# Fitting a nanobody to a DUF6894 family protein

How do you hold a greasy patch with charges along its rim? On this DUF6894 family protein from Microvirga massiliensis, leucines, phenylalanines and an isoleucine lie beside a strand, with arginines and a glutamate nearby. A binder has to cover the hydrocarbon without stranding polar groups away from water.

Target sequence: MARFYFHLVGAHDVIPDKDGLEVGSLAETLAEVLKAIEELRRDNPSTSTEWRGWRLDVADQSGAVAFSINLDRFLQ

Starting nanobody: QVQLQESGGGLVQAGGSLRLSCAASGRTSYIYAMGWFRQAPGKEREFVAAINLETGSTYDADSVKGRFAISRDNAKNTVYLQMNSLKPEDTAVYYCAASLVEGGFGNLELYTYWGQGTQVTVSS

Here is the predicted structure of the unmutated complex.
Amino acid sequence: MARFYFHLVGAHDVIPDKDGLEVGSLAETLAEVLKAIEELRRDNPSTSTEWRGWRLDVADQSGAVAFSINLDRFLQ
Amino acid sequence: QVQLQESGGGLVQAGGSLRLSCAASGRTSYIYAMGWFRQAPGKEREFVAAINLETGSTYDADSVKGRFAISRDNAKNTVYLQMNSLKPEDTAVYYCAASLVEGGFGNLELYTYWGQGTQVTVSS
Repeated sequence: MARFYFHLVGAHDVIPDKDGLEVGSLAETLAEVLKAIEELRRDNPSTSTEWRGWRLDVADQSGAVAFSINLDRFLQ
Repeated sequence: QVQLQESGGGLVQAGGSLRLSCAASGRTSYIYAMGWFRQAPGKEREFVAAINLETGSTYDADSVKGRFAISRDNAKNTVYLQMNSLKPEDTAVYYCAASLVEGGFGNLELYTYWGQGTQVTVSS
């Protein structure tokens, strides 16, 4: 189990995740993030325009980024 | 949905060359990077090479550096692995993989889509 933090990073803004989430592995974390992205996209059609230029940084407790997802790549 | 299809595997003598190809289809615009991994019998799957499809930057495992080269076609939905100076220890099933994320290009846990694999056998 490890705690990861899910920060939203835009061109001029950062929305930090101060709480984080305990997950079992990096693979499980990625799977859950991709699922969450699809659910948010499906439930809110305006996300396709609001996500332009944003990325999700998934960081460990030290602040090191394990991976990043450019959210606009998941738009139609 | 992204589907990956490898080709180009086979039997080759030590010192020889092979070129592997991997064609991506489906929602290929989602793919950030593509890579090659390999797995010899009784061993764990290991990183071979990856390419960032946006920038063309390449990354090679130390064990193949200088002998293998990954590249992409102009359409950015096919990648190639040029394998030169092959050794018997290069014998493995080679898997193409696609990542939807930036970072961790050598970490198989971050690749979401995988091909079925193609066998490369290097005889001594």

The structures and binding effects described here are computed, not measured. Numbering runs sequentially along each chain, not by an antibody scheme. Mutations are always in the nanobody, and each mutant is compared with the reference, the best design so far.

## Glu109Tyr

Problem: What does an aromatic ring do at this CDR3 position?

Solution: Glu109Tyr comes out far behind in the prediction. The glutamate lies against target Leu26 and Ala27 and hydrogen-bonds to the Ala27 backbone. The mutant has no reliable pose, but the ring may be too bulky here.

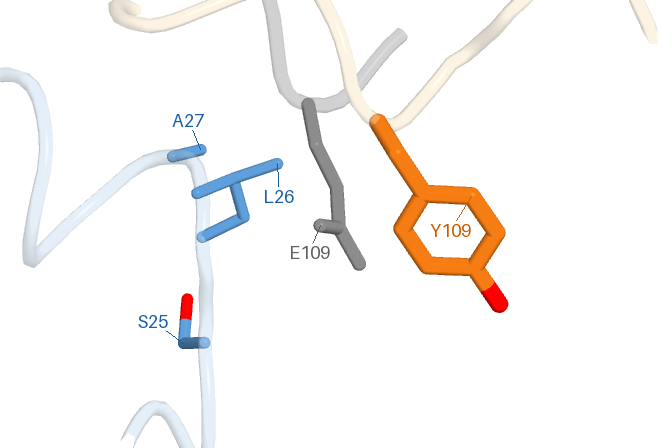
Glu109Tyr near target Ser25, Leu26 and Ala27, with the old side chain gray, the new one orange and the target blue. Only one of the repeated predictions is pictured each time, with dashes for its possible hydrogen bonds; only those that persist from model to model count as bonds in the text.

## Tyr32Trp + Val101Phe

Problem: How do larger side chains fare in CDR1 and CDR3?

Solution: The pair brings a large predicted loss. Tyr32 rests on target Arg73, and Val101 nestles against target Leu30, Phe67 and Ile69. Either enlargement could crowd the interface, though the mutant's placement is too uncertain to tell.

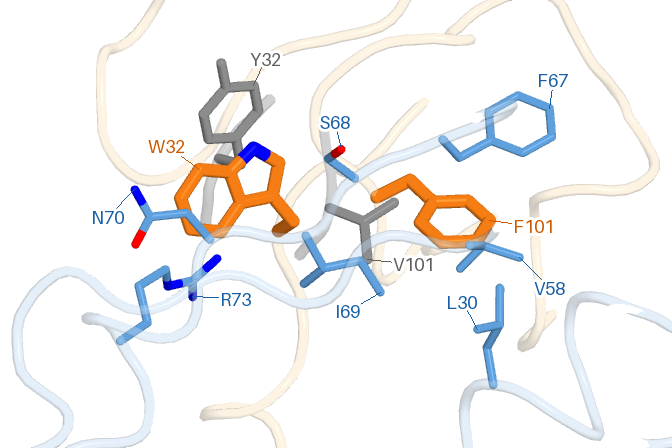
Tyr32Trp and Val101Phe with target Leu30, Phe67, Ile69 and Arg73.

## Glu109Thr

Problem: What about a short, polar residue at 109?

Solution: Glu109Thr ranks lower. No dependable pose emerges, but branched threonine may fit against target Leu26 and Ala27 less well than flexible glutamate.

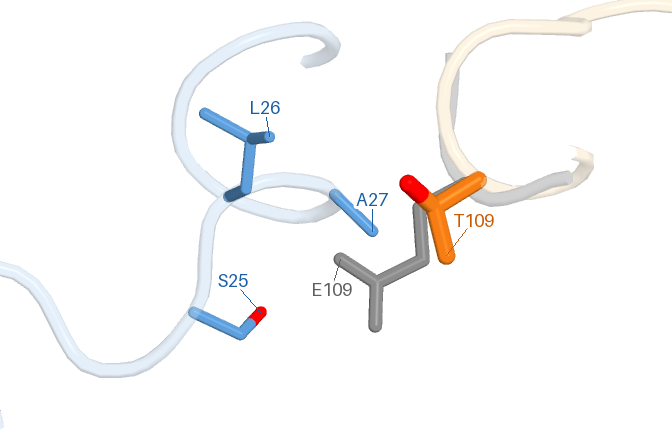
Glu109Thr beside target Ser25, Leu26 and Ala27.

## Tyr32Leu + Gly103Val

Problem: What happens with aliphatic residues at 32 and 103?

Solution: This mutant is predicted to diminish binding, and its position is unresolved. It removes the ring lying on target Arg73 and adds bulk where Gly103 grazes target Ala66. Either could be responsible.

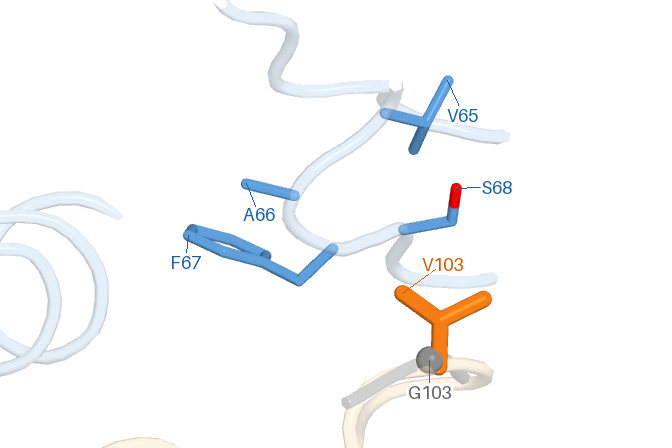
Gly103Val alongside target Val65, Ala66, Phe67 and Ser68.

## Leu100Asp

Problem: How does CDR3 respond to a negative charge at 100?

Solution: Leu100Asp ranks much lower. The leucine contacts target Leu34, and although the mutant cannot be placed with confidence, a carboxylate probably pays dearly for shedding water beside hydrocarbon.

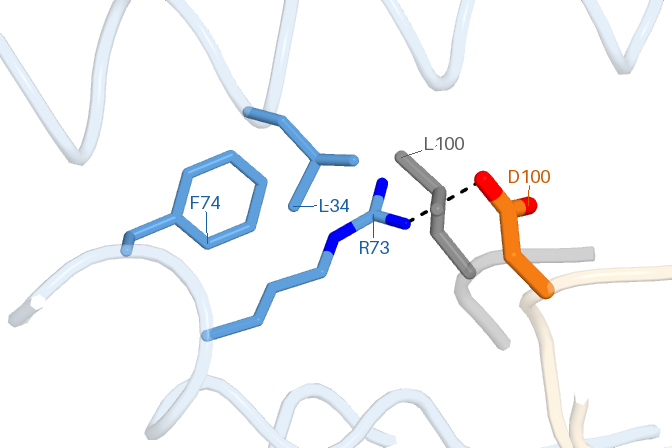
Leu100Asp near target Leu34, Arg73 and Phe74.

## Gly103Arg

Problem: What does a long, positive side chain do at 103?

Solution: Gly103Arg is predicted to diminish binding sharply, leaving no trustworthy pose. Glycine only brushes target Ala66, so its value may lie in its small size or the backbone turns it permits.

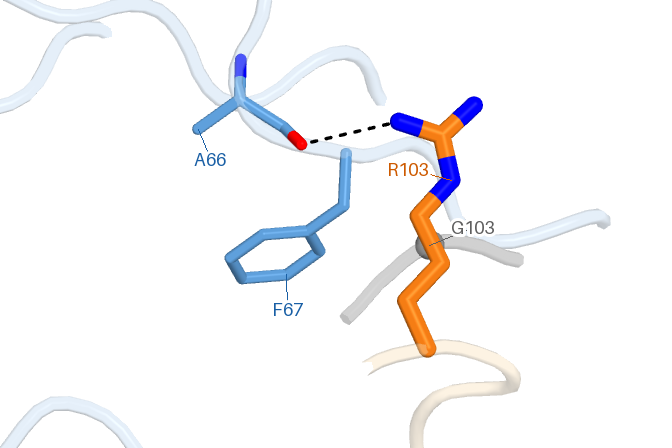
Gly103Arg next to target Ala66 and Phe67.

## Tyr32Lys + Glu102Gly

Problem: What follows from adding a positive charge and removing a negative one?

Solution: The prediction puts this pair far behind, with its pose in doubt. Lysine could repel target Arg73, where Tyr32 rests. Glu102 makes a backbone-to-backbone hydrogen bond with target Ser68, which glycine could keep, though perhaps from a floppier loop.

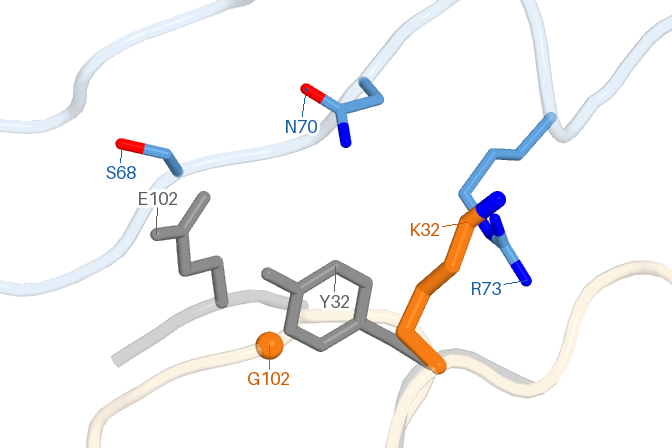
Tyr32Lys and Glu102Gly, laid onto the reference pose, with target Ser68, Asn70 and Arg73.

## Leu100Gly + Glu109Gly

Problem: How does CDR3 fare with two more glycines?

Solution: The result is a large predicted loss and no credible pose. Gone are the side chains that meet target Leu34, Leu26 and Ala27. Lost packing and extra flexibility may both contribute.

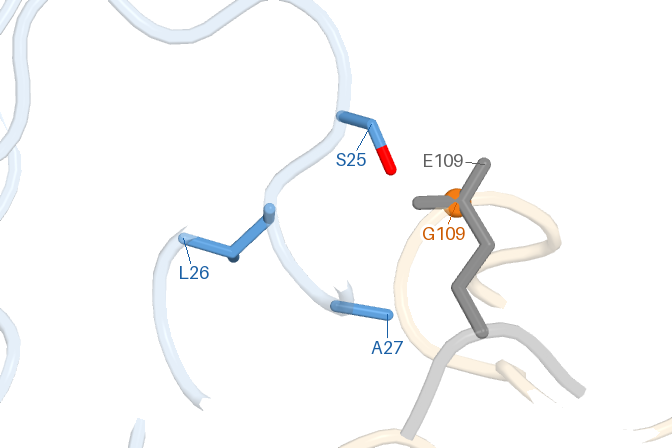
Glu109Gly by target Ser25, Leu26 and Ala27.

## Arg27Lys + Tyr30Met + Tyr32Val + Val101Ile

Problem: What comes of three CDR1 mutations and a longer residue at 101?

Solution: Together they rank lower. Met30, Val32 and Ile101 keep their predecessors' partners: target Phe74, Arg73 and the Leu30, Phe67 and Ile69 cluster, respectively. Lys27, like the arginine, sits near positive target Arg41, but adds packing and a hydrogen bond to the backbone at target Gln76. Binder Glu109 loses its hydrogen bond to target Ala27. No single cause stands out.

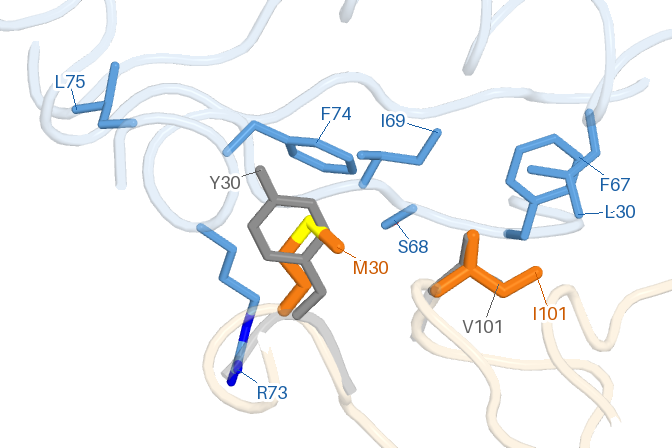
Tyr30Met and Val101Ile with target Leu30, Phe67, Ile69 and Phe74.

## Thr112Ser

Problem: What is the effect of removing one methyl group late in CDR3?

Solution: Thr112Ser comes out ahead in the prediction and becomes the reference. Both residues only skim target Leu30 and Leu34, so these contacts do not explain the gain.

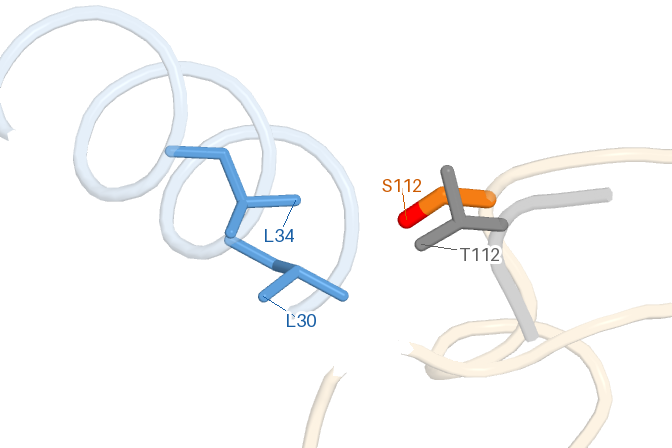
Thr112Ser near target Leu30 and Leu34.

## Leu110Phe

Problem: How does a ring compare with leucine at 110?

Solution: Leu110Phe ranks far lower. Leucine spans target Leu26 and Phe67, whereas phenylalanine keeps only Phe67. Binder Ser29 and Tyr30 pick up contacts with target Gln76 and Arg73, suggesting that the flat ring shifts the fit.

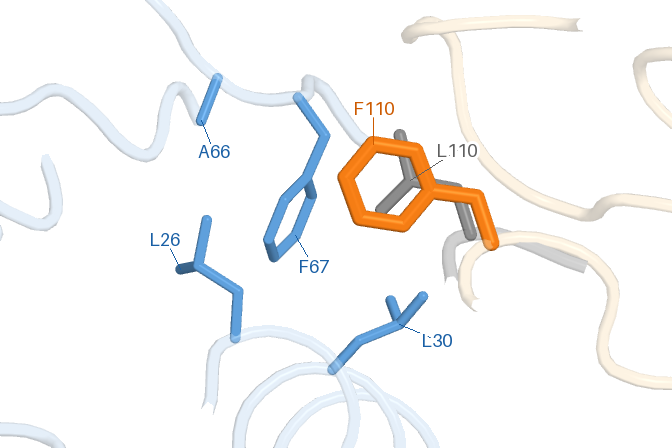
Leu110Phe among target Leu26, Leu30, Ala66 and Phe67.

## Ser29Arg

Problem: What does another arginine do in CDR1?

Solution: Ser29Arg leaves predicted binding about level, and the reference stays. Serine now only grazes target Arg73 and Gln76, and arginine just Arg73. Binder Glu109 gains packing and a hydrogen bond to the backbone at target Leu26, without evident benefit.

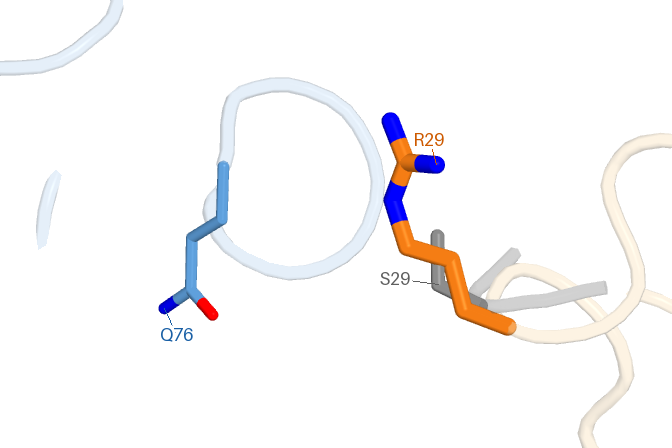
Ser29Arg beside target Gln76.

## Tyr30Trp + Glu109Pro

Problem: How do a bigger ring and a rigid backbone combine?

Solution: The pair ranks about even and is not kept. Trp30 stays on target Phe74 and trades tyrosine's hydrogen bond to target Arg41 for packing against it, while binder Ser29 reaches target Gln76. Pro109 touches target Ala27 just as glutamate does, so a carboxylate seems dispensable here, unless the mutations offset each other.

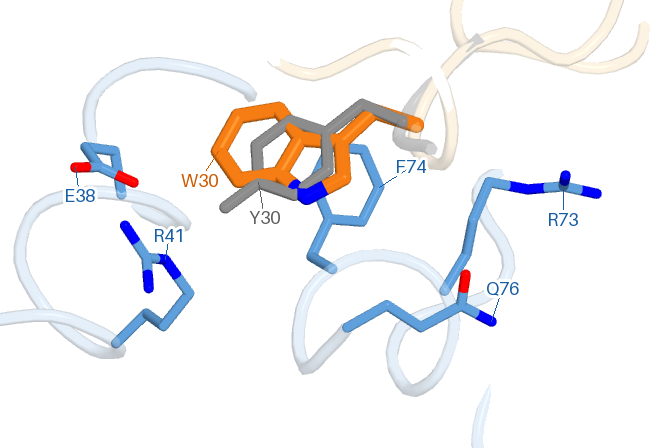
Tyr30Trp with target Glu38, Arg41, Arg73 and Phe74.

## Arg27Tyr + Glu54Leu

Problem: What happens when CDR1 and CDR2 each give up a charge?

Solution: A large predicted loss follows. In the reference, Arg27 forms a salt bridge with target Glu38, despite nearby Arg41, and Glu54 forms one with target Arg73. Neither replacement holds a lasting contact, and binder Tyr30's new touch on target Gln76 apparently cannot compensate.

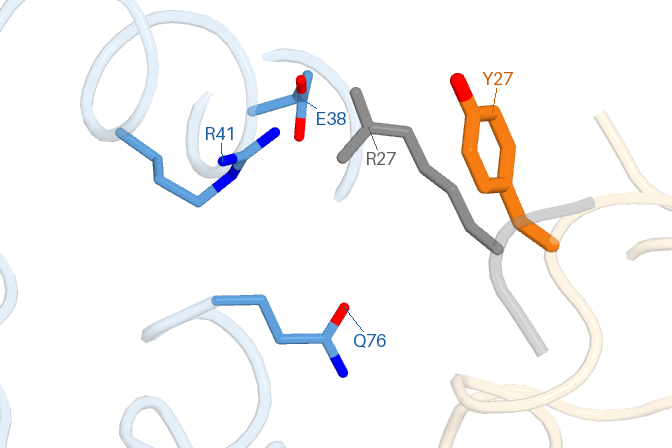
Arg27Tyr near target Glu38, Arg41 and Gln76.

## Tyr30Ile + Leu53Ile

Problem: How do isoleucines fare in CDR1 and CDR2?

Solution: This pair is predicted to boost binding and is carried forward. Ile30 keeps target Phe74 but drops the hydrogen bond to target Arg41, while neither residue at 53 steadily touches the target. Binder Arg27 gains a hydrogen bond to the Phe74 backbone, and Glu54 loses its salt bridge. CDR1 may settle better, though neither mutation is isolated.

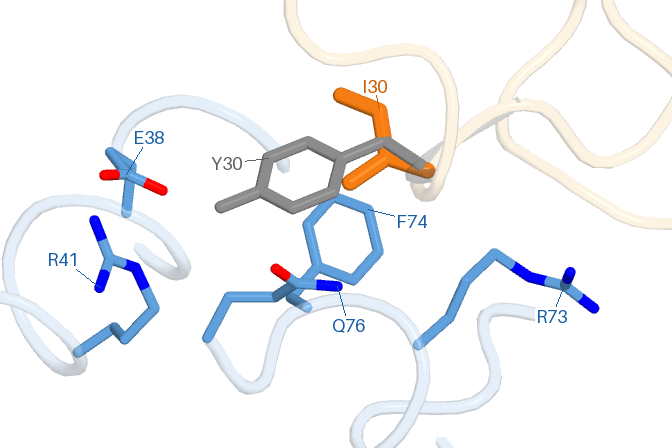
Tyr30Ile with target Glu38, Arg41, Arg73 and Phe74.

## Arg27Tyr + Gly103Val

Problem: What do these two mutations do together in the updated reference?

Solution: They come out far behind in the prediction, without a convincing pose. Tyrosine cannot reproduce Arg27's salt bridge to target Glu38 and may also forfeit the bond to target Phe74. Valine could crowd the spot where Gly103 skims target Ala66 and Phe67.

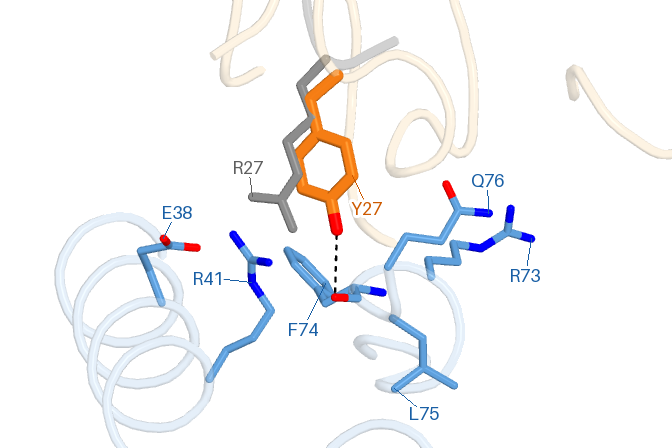
Arg27Tyr near target Glu38, Arg41, Phe74 and Gln76.

## Ser99Met + Gly104Arg + Phe105Leu + Gly106Asp

Problem: What does rewriting four CDR3 residues do?

Solution: The set brings a predicted gain and becomes the reference. None of these positions makes steady target contact before or after, and binder Tyr32 and Leu100 let go of target Arg73 and Leu34. Replacing two glycines might stiffen the loop, but the contacts offer no explanation.

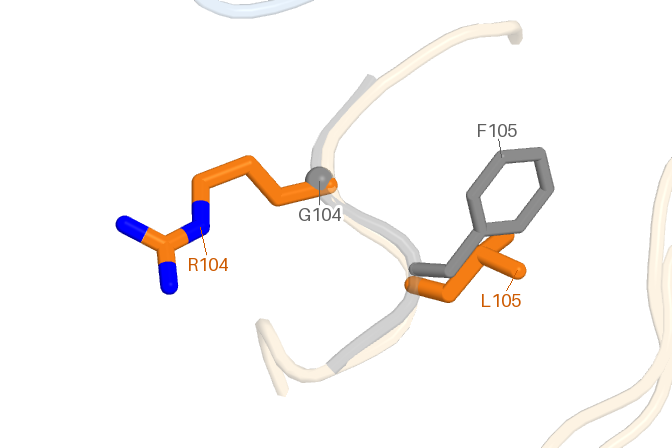
Gly104Arg and Phe105Leu, with no target residue close enough to be drawn.

## What this target wants

The best design combines Thr112Ser, Tyr30Ile + Leu53Ile and Ser99Met + Gly104Arg + Phe105Leu + Gly106Asp. It ranks far above the start, with a moderately confident predicted interface.

Final nanobody: QVQLQESGGGLVQAGGSLRLSCAASGRTSIIYAMGWFRQAPGKEREFVAAINIETGSTYDADSVKGRFAISRDNAKNTVYLQMNSLKPEDTAVYYCAAMLVEGRLDNLELYSYWGQGTQVTVSS

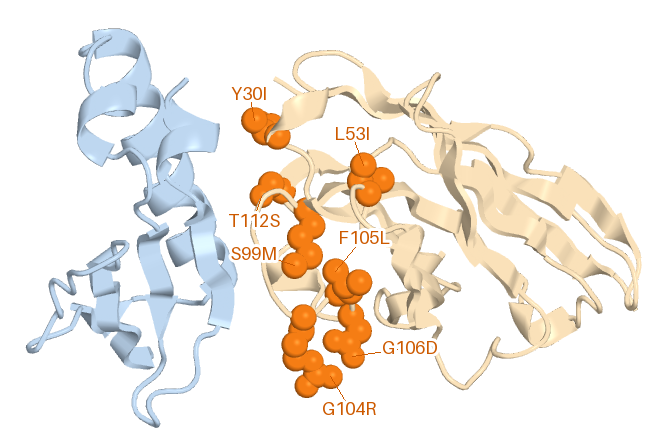
The final complex, with the target pale blue, the binder pale orange and side chains that differ from the start as orange spheres.

The predictions favor medium-sized aliphatic side chains on the greasy patch. Binder Val101 covers target Leu30, Phe67 and Ile69, Leu110 spans Leu26 and Phe67, and Ile30 and Leu100 end up on Phe74.

Around the rim, they favor binder Arg27, which pairs with target Glu38, lies against Arg41 and bonds to the Phe74 backbone. Binder Glu102 supplies a backbone link to target Ser68. Binder Glu109 sits against target Leu26 and Ala27, where shape may matter more than charge, since proline is tolerated alongside Trp30.

The predictions argue against aspartate at binder position 100, tyrosine or threonine at 109, and phenylalanine at 110. Every mutant that replaces Gly103, Arg27, Tyr32 or Val101 also ranks lower, although the last three change only in combinations. Positions with little or no target contact deserve attention too, as two of the three predicted gains come entirely from them.